The binder covered a patch of strands and adjoining loops on a DUF2513 domain-containing protein from Pseudomonas. Leucine, isoleucine and methionine side chains gave this surface its nonpolar parts, with an aspartate, a glutamate, an arginine and several neutral polar residues nearby.

Target sequence: MQRDMDLMRLVVLEVEKDHQGPNDLVSYEDFESDMVIDGFTPAQVEYHLKLAVQSRLFDMPRNAGGLYIFSGLTPSGHDFADSVRDEKIWKMTKEGALKAGGFTFELLGQLAKGLVKQQIEKRTGVTL

The starting design was a 73-residue helical minibinder: HLSVLTKEQLKILKKEVADFSPKALELIREWKEAIKEGIQEKLDKGEPKASIRAALDNAKLLRKLEKEVEAHQ

Computed backbone of the complex, before any changes:
């Protein structure tokens, strides 16, 4: 199953949205209802959720026979979500990743951060 | 061992939520924490997935009620 950059972004943003407080747990089991993303199959969604777990983006990840449970995002998960949330930055990030010929969560996050830094420098005249 | 709300707890909660009282938020938040701890214990003990799922359903209910009360604050 191939990685999809949009789905890598969307699974992380969905977990962030679902986790609404420090004492909340989020859980996902039935990918026909628990996390539904337009244009992607339940199997693709689960696969990308697993990739995000493996990349340490979710806090205290647990799995009980296909029931995924998280305590929210890790600091790295938040950094990734923050860097890719803006649609304009995300479009530019995808274009850069395609030119690089490969993508991981780390690469996408680094590219998106670089683009945010560049925009701040243009708007303020401050070199970071 | 079980983090399921009792019938008496649900009755109290429904009354406090209907009034949008500050006590409703206190109860919801206290019981969410207790259920979260219970879920972690169930996972540590390797309890059946159905038992863990039932406890998670209670946590989801409390989160929904919390949002309803907060929307009226």
């Amino acid at each position: 199953m191939q990685r999809d950059m949009d789905l890598m972004r969307l699974v992380v943003l969905e977990v962030e949205k679902d986790h609404q407080g420090p004492n909340d747990l989020v859980s996902y089991e039935d990918f026909e209802s628990d996390m539904v993303i337009d244009g992607f199959t339940p199997a693709q969604v689960e696969y990308h959720l697993k990739l995000a777990v493996q990349s340490r983006l979710f806090d205290m990840p647990r799995n009980a026979g296909g029931l995924y449970i998280f305590s929210g995002l890790t600091p790295s998960g938040h950094d990734f979500a923050d860097s890719v949330r803006d649609e304009k930055i995300w479009k530019m990030t995808k274009e850069g990743a395609l030119k690089a010929g490969g993508f991981t969560f780390e690469l996408l996050g680094q590219l998106a951060k670089g683009l945010v830094k560049q925009q701040i420098e243009k708007r303020t005249g401050v070199t970071l | 061992h079980l983090s399921v709300l009792t019938k008496e707890q649900l009755k109290i909660l429904k009354k406090e939520v209907a009034d949008f009282s500050p006590k409703a938020l206190e109860l919801i938040r206290e019981w969410k924490e207790a259920i979260k701890e219970g879920i972690q214990e169930k996972l540590d003990k390797g309890e059946p997935k159905a038992s863990i799922r039932a406890a998670l359903d209670n946590a989801k209910l409390l989160r929904k009620l919390e949002k309803e009360v907060e929307a009226h604050q």

Its second and third helices met the target. Each variant was made from the best design so far, called the reference, and compared with it. All structures and effects on binding were computed, not measured, and may be mistaken.

The first variant carried Ser3Ala, at a binder loop residue with no lasting contact with the target. Predicted affinity was essentially unchanged, and the mutation was not kept. Alanine did not engage the target either, so the position probably lay too far from the interface to matter.

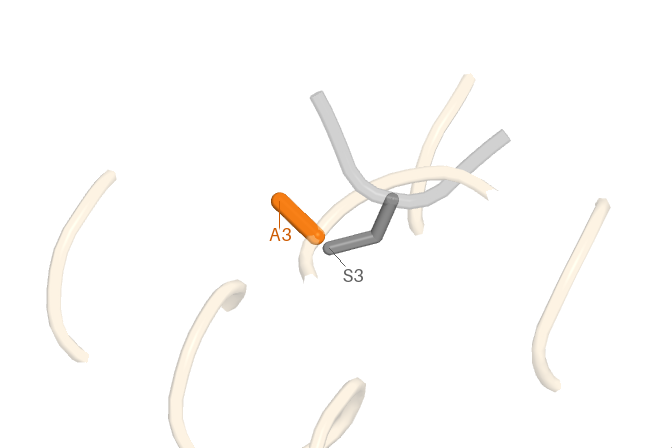
Ser3Ala, with no target residue near enough to draw; close-ups show the old side chain in gray, the new one in orange and target residues in blue. In every panel, a dashed line is a polar contact in that particular model; the text counts only contacts that most of the models share.

Lys49Leu replaced a helix 3 lysine that lay against target Glu29 and Leu67, formed a salt bridge with that glutamate and hydrogen-bonded to the backbone of target Gly65. It was predicted to weaken binding, so the reference stood. The variant could not be placed reliably on the target. Leucine offers neither a charge nor a side-chain hydrogen bond donor, which suggested that the lysine's polar tip mattered.

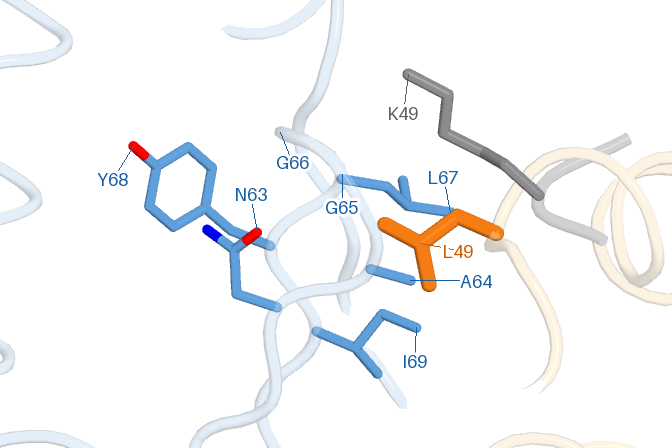
Lys49Leu, overlaid on the reference pose, near target Gly65, Leu67 and Ile69.

Lys60Ser and Arg63Ala came together on helix 3, where Lys60 grazed target Ser27 and Arg63 hydrogen-bonded to the backbone of target Asp18. Predicted affinity was much lower, and the pair was dropped. No dependable binding mode emerged. The two short side chains may have left this stretch of helix unable to reach the target, though their effects could not be separated.

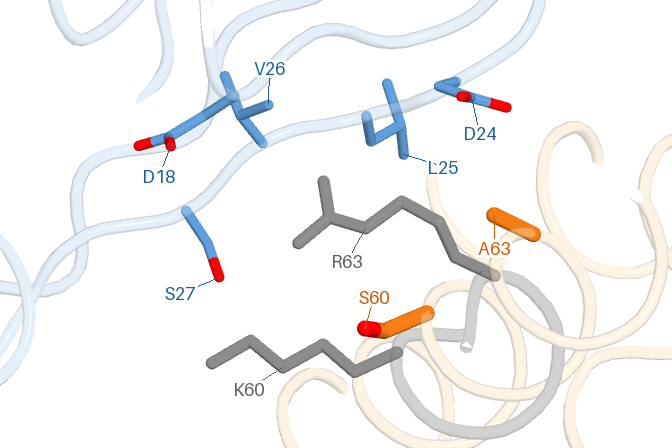
Lys60Ser and Arg63Ala with target Asp18, Asp24, Leu25 and Ser27.

Next came Arg53Leu with Leu56Gln, also on helix 3. Arg53 formed a salt bridge with target Glu29, while Leu56 rested on the target's strand residues Ser27, Leu67 and Ile69. The combination was predicted to be very harmful and was discarded. Its contacts could not be assigned with confidence. A polar amide would plausibly sit poorly against leucine and isoleucine, but a charge pair had been removed too.

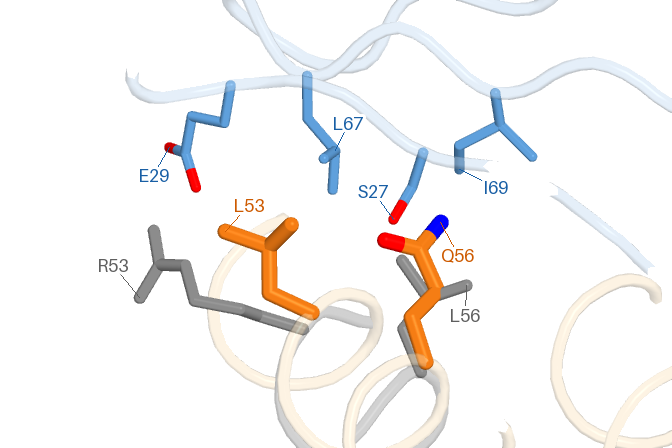
Arg53Leu and Leu56Gln, overlaid on the reference pose, with target Ser27, Glu29, Leu67 and Ile69.

Arg53Met and Leu56Trp altered the same salt bridge and the same strand contact. Binding was predicted to weaken sharply, leaving the reference in place. The modelled complex was again uncertain. Tryptophan is largely nonpolar but may have been too bulky for the space that leucine filled; a cost from the methionine could not be excluded.

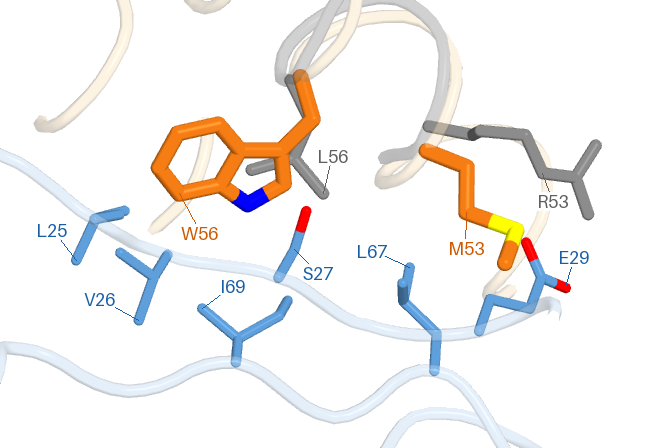
Arg53Met and Leu56Trp, overlaid on the reference pose, with target Leu25, Ser27, Glu29, Leu67 and Ile69.

Lys49Asn was paired with Lys60His, exchanging the lysine that engaged target Glu29, Gly65 and Leu67 and the one that brushed target Ser27. Predicted affinity was lower, and neither mutation was retained. There was no trustworthy pose to inspect. Asparagine is polar but short and neutral, so the result fitted a need for reach and positive charge at binder position 49, without clearing the histidine.

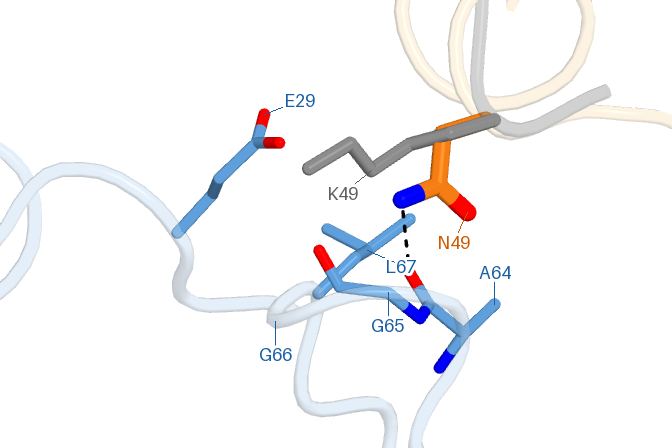
Lys49Asn beside target Glu29, Gly65 and Leu67.

On helix 2, Lys32Leu replaced a salt bridge partner of target Asp24, and Leu43Gln replaced a residue lying against target Arg62 and Ile69. This variant was predicted to be harmful and was set aside. Its position on the target was unresolved. Losing a polar group at binder position 32, adding one to the nonpolar contact at 43, or both could have been responsible.

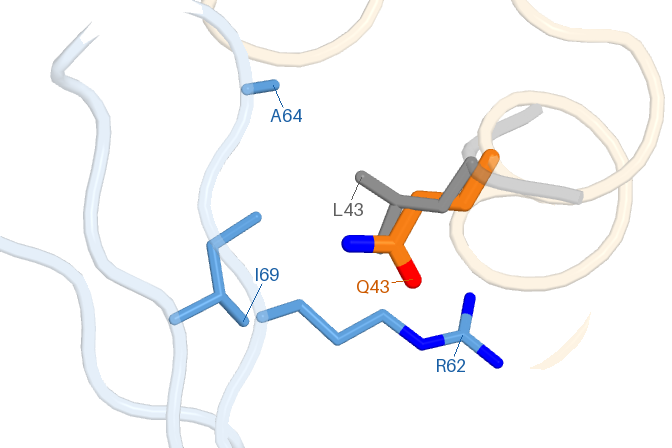
Leu43Gln, overlaid on the reference pose, with target Arg62, Ala64 and Ile69.

Gln40Phe and Arg63Gln changed both contacting helices. Gln40, on helix 2, only skimmed target Met60 and Arg62, while Arg63 reached the backbone of target Asp18. Predicted affinity was much higher, and this variant became the reference.

Phe40 nestled against target Leu25, Met60 and Arg62. Gln63 lay against target Asp24 and hydrogen-bonded to the backbone of target Leu25. Elsewhere, binder Lys36 traded its packing against target Asn23 for a hydrogen bond to that residue's backbone, and binder Lys60 gained one to target Ser27. The ring probably covered nonpolar surface that glutamine had left open, while the new amide satisfied a backbone group. Neither mutation could be credited alone.

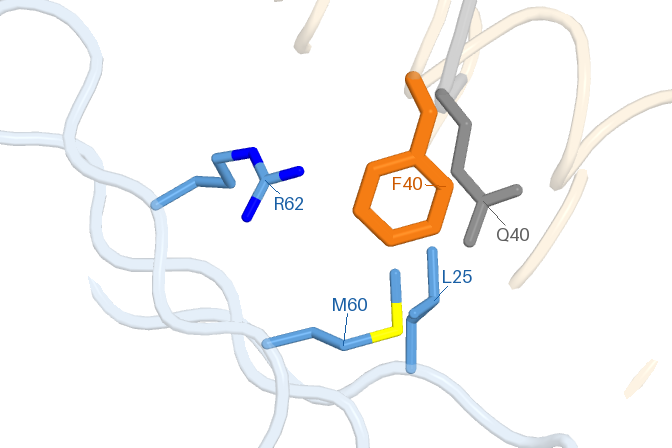
Gln40Phe with target Leu25, Met60 and Arg62.

Gln63Asn and Lys67Glu were then made on helix 3. In the new reference, Gln63 contacted target Asp24 and Leu25, and Lys67 lay against target Gln20 and formed a salt bridge with target Asp24. The pair was predicted to weaken binding and was not adopted. Asn63 hydrogen-bonded to target Asp24 instead of the Leu25 backbone, and Glu67 had no persistent contact. The hydrogen bonds newly gained by binder Lys36 and Lys60 also disappeared, although Lys36 found target Ser71. A shorter amide and a negative charge near an aspartate were both plausible costs.

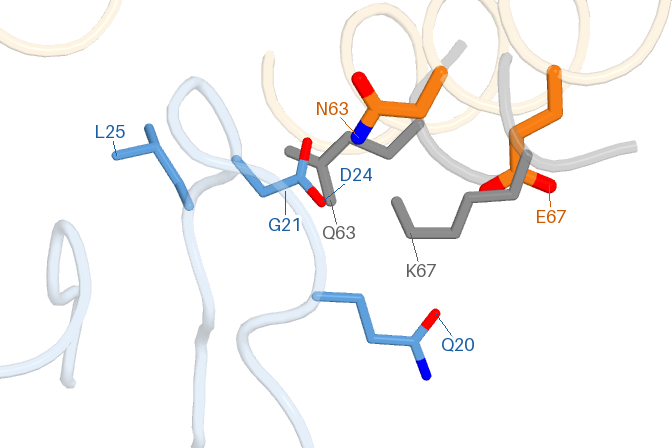
Gln63Asn and Lys67Glu with target Gln20, Asp24 and Leu25.

Arg53Ala trimmed the arginine that paired with target Glu29. It was predicted to be harmless but offered no gain, so arginine stayed. Ala53 only grazed target Leu67, and binder Leu56 added a contact with target Leu25. This salt bridge appeared dispensable, perhaps because binder Lys49 paired with the same glutamate. That pointed toward Leu56 as the sensitive residue in the earlier double mutations, although those had a different reference.

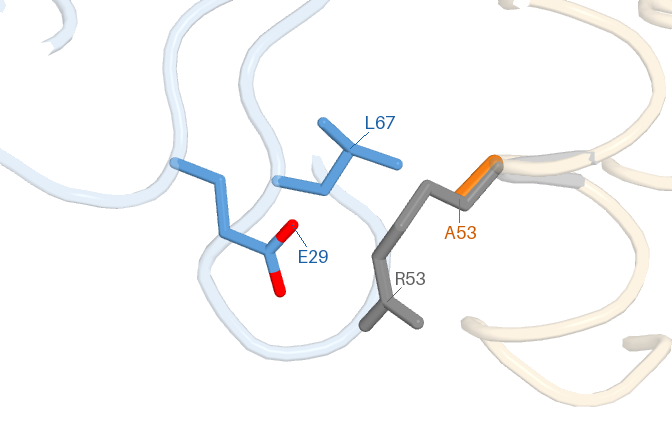
Arg53Ala with target Glu29 and Leu67.

Glu33Gln, at a helix 2 residue touching target Asn23, was combined with Leu56Phe, at the contact with target Ser27, Leu67 and Ile69. Far lower predicted affinity ruled the variant out. No reliable complex was obtained. Glutamine, tryptophan and phenylalanine at binder position 56 had all accompanied large losses, suggesting a site fitted to leucine's size and shape, though each came with a second mutation.

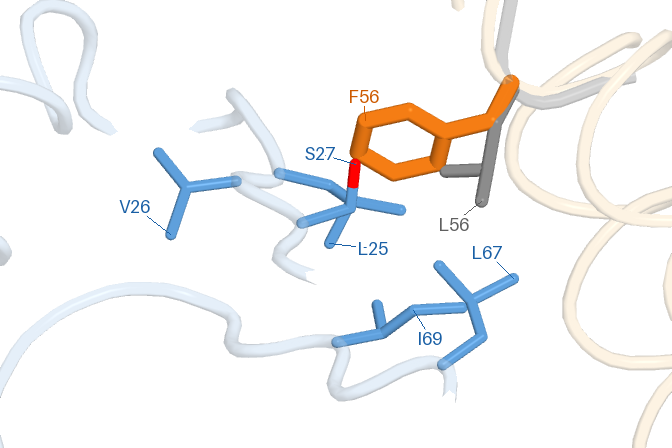
Leu56Phe among target Leu25, Ser27, Leu67 and Ile69.

Gln63Asn alone removed one methylene from the side chain that touched target Asp24 and bonded to the target Leu25 backbone. Predicted affinity was lower, and glutamine was retained. Asn63 scarcely reached the aspartate and made no backbone bond. Binder Lys36 again switched from target Asn23 to Ser71, binder Lys49 lost its packing against target Glu29, and binder Lys60 lost its bond to target Ser27. Since the amide group was the same, reach was the likely difference.

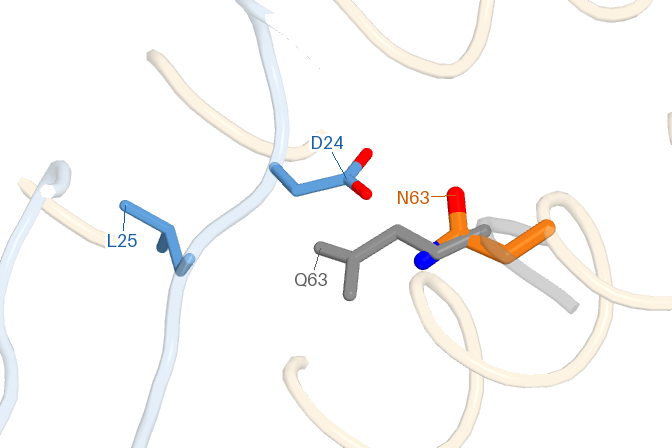
Gln63Asn with target Asp24 and Leu25.

Gln63Lys and Lys67Asp changed two binder residues that contacted target Asp24, moving the positive charge one helical turn. The result was predicted to be harmful, and the reference held. Lys63 formed a salt bridge with that aspartate but lacked the bond to the target Leu25 backbone, and Asp67 found no steady partner. Binder Leu56 and Lys60 both lost contacts with target Ser27. The new charge pair apparently did not repay what was given up.

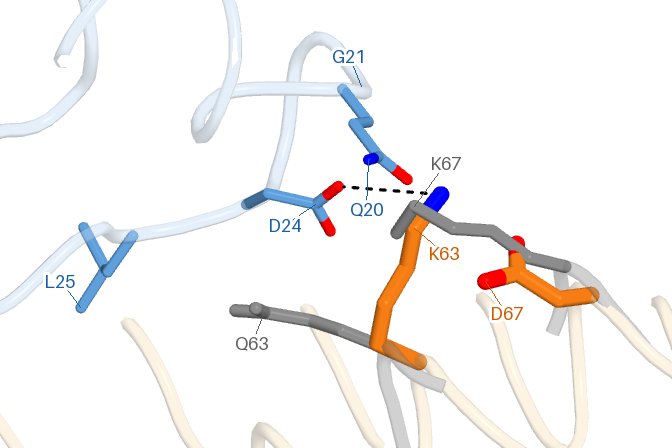
Gln63Lys and Lys67Asp with target Gln20, Asp24 and Leu25.

Lys60Leu replaced the helix 3 lysine that hydrogen-bonded to target Ser27. The mutation was predicted to strengthen binding and was carried into the reference. Leu60 made only glancing contact with target Leu25 and Ser27, and binder Ile39 lost its contact with target Leu25, so the contacts did not explain the gain. Leucine may have been cheaper to shield from water than a charged amine. The serine hydrogen bond, lost in several earlier variants, did not appear essential.

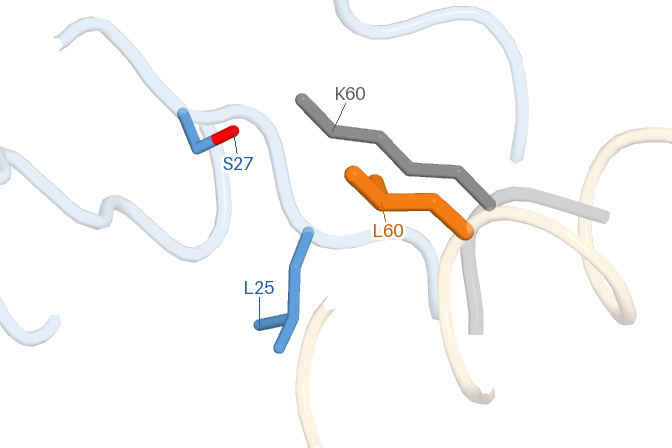
Lys60Leu with target Leu25 and Ser27.

Glu33Ser was tried with Lys67Tyr. Glu33 now only brushed target Asn23, whereas Lys67 still touched target Gln20 and paired with target Asp24. With lower predicted affinity, this variant was passed over. Ser33 had no lasting contact, Tyr67 just skimmed target Gln20, and binder Lys36 gained a bond to target Ser71. The missing salt bridge seemed the likelier cause, given how little Glu33 had touched.

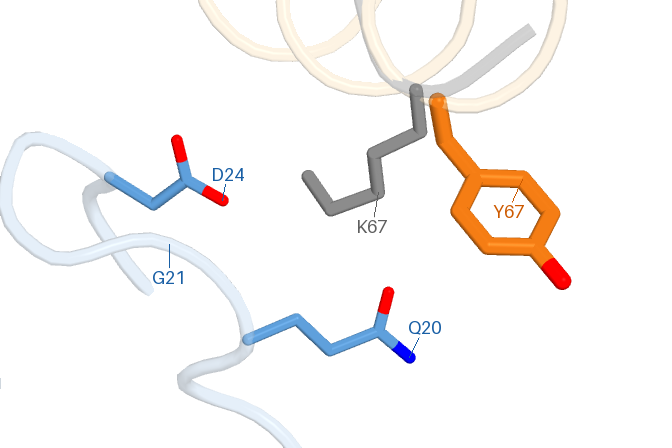
Lys67Tyr near target Gln20, Gly21 and Asp24.

Ala59Ser changed a helix 3 residue with no steady target contact, and Lys67Asn changed the same partner of target Gln20 and Asp24. Together they were predicted to weaken binding greatly, and both were rejected. Ser59 stayed out of contact and Asn67 only grazed target Gln20, while contacts shifted at binder Lys36 and Ile39. Every replacement of Lys67 had removed its salt bridge and accompanied a loss. The contacts did not explain the larger drop here, though serine's weaker preference for helices may have contributed.

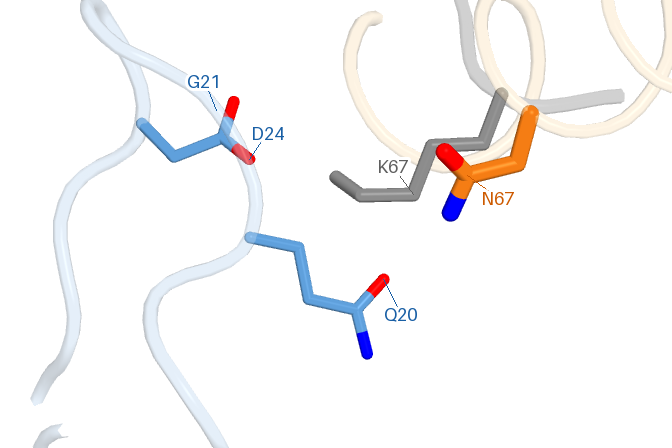
Lys67Asn near target Gln20, Gly21 and Asp24.

Lys32Tyr and Leu43Val returned to helix 2, where Lys32 paired with target Asp24 and Leu43 rested against target Arg62. The pair was predicted to be helpful, and both entered the reference. Tyr32 lay against target Asn23 and hydrogen-bonded to the backbones of target Asn23 and Leu25, while Val43 preserved the arginine contact. Unlike the earlier leucine and glutamine, these residues kept hydrogen bonding available at binder position 32 and left 43 nonpolar. That may explain the different outcome, but neither mutation was tested alone.

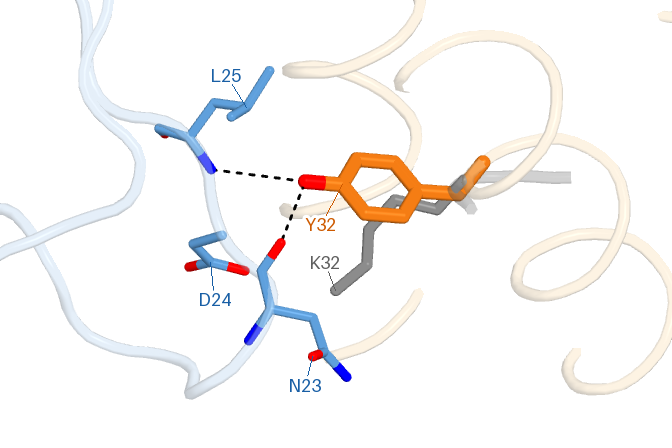
Lys32Tyr with target Asn23, Asp24 and Leu25.

That variant was the best overall, carrying Lys32Tyr, Gln40Phe, Leu43Val, Lys60Leu and Arg63Gln. Its predicted affinity was much higher than that of the start, and its interface was modelled with confidence.

Final sequence: HLSVLTKEQLKILKKEVADFSPKALELIREWYEAIKEGIFEKVDKGEPKASIRAALDNALLLQKLEKEVEAHQ

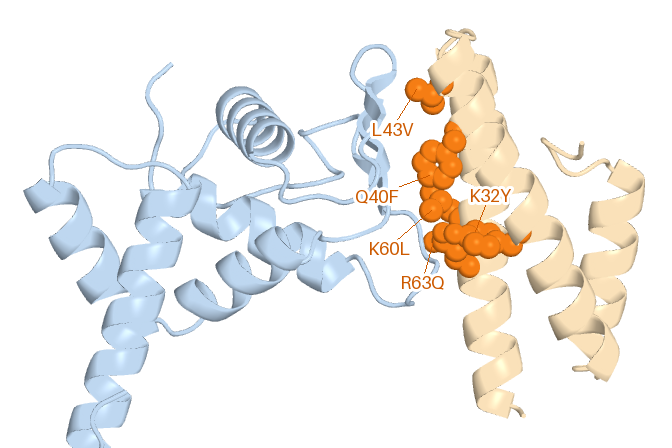
The final complex, with the target in pale blue, the binder in pale orange and side chains that differ from the start as orange spheres.

The predictions favored a binder that covered the target's nonpolar side chains: phenylalanine at binder position 40 against target Leu25, Met60 and Arg62, and leucine at 56 over target Leu67 and Ile69, supported by aliphatic residues at binder positions 43 and 60. They also favored side chains long enough to hydrogen-bond to the target backbone at Asn23 and Leu25, as binder Tyr32, Lys36 and Gln63 did. Lysines at binder positions 49 and 67 were preferred opposite target Glu29 and Asp24, respectively. Binder Arg53 appeared optional, and the salt bridge from binder Asp44 to target Arg62 went untested.

Although much of the evidence came from paired mutations, the predictions argued against a polar or aromatic residue at binder position 56, a shorter or charged one at 63, and any loss of positive charge at 49 or 67.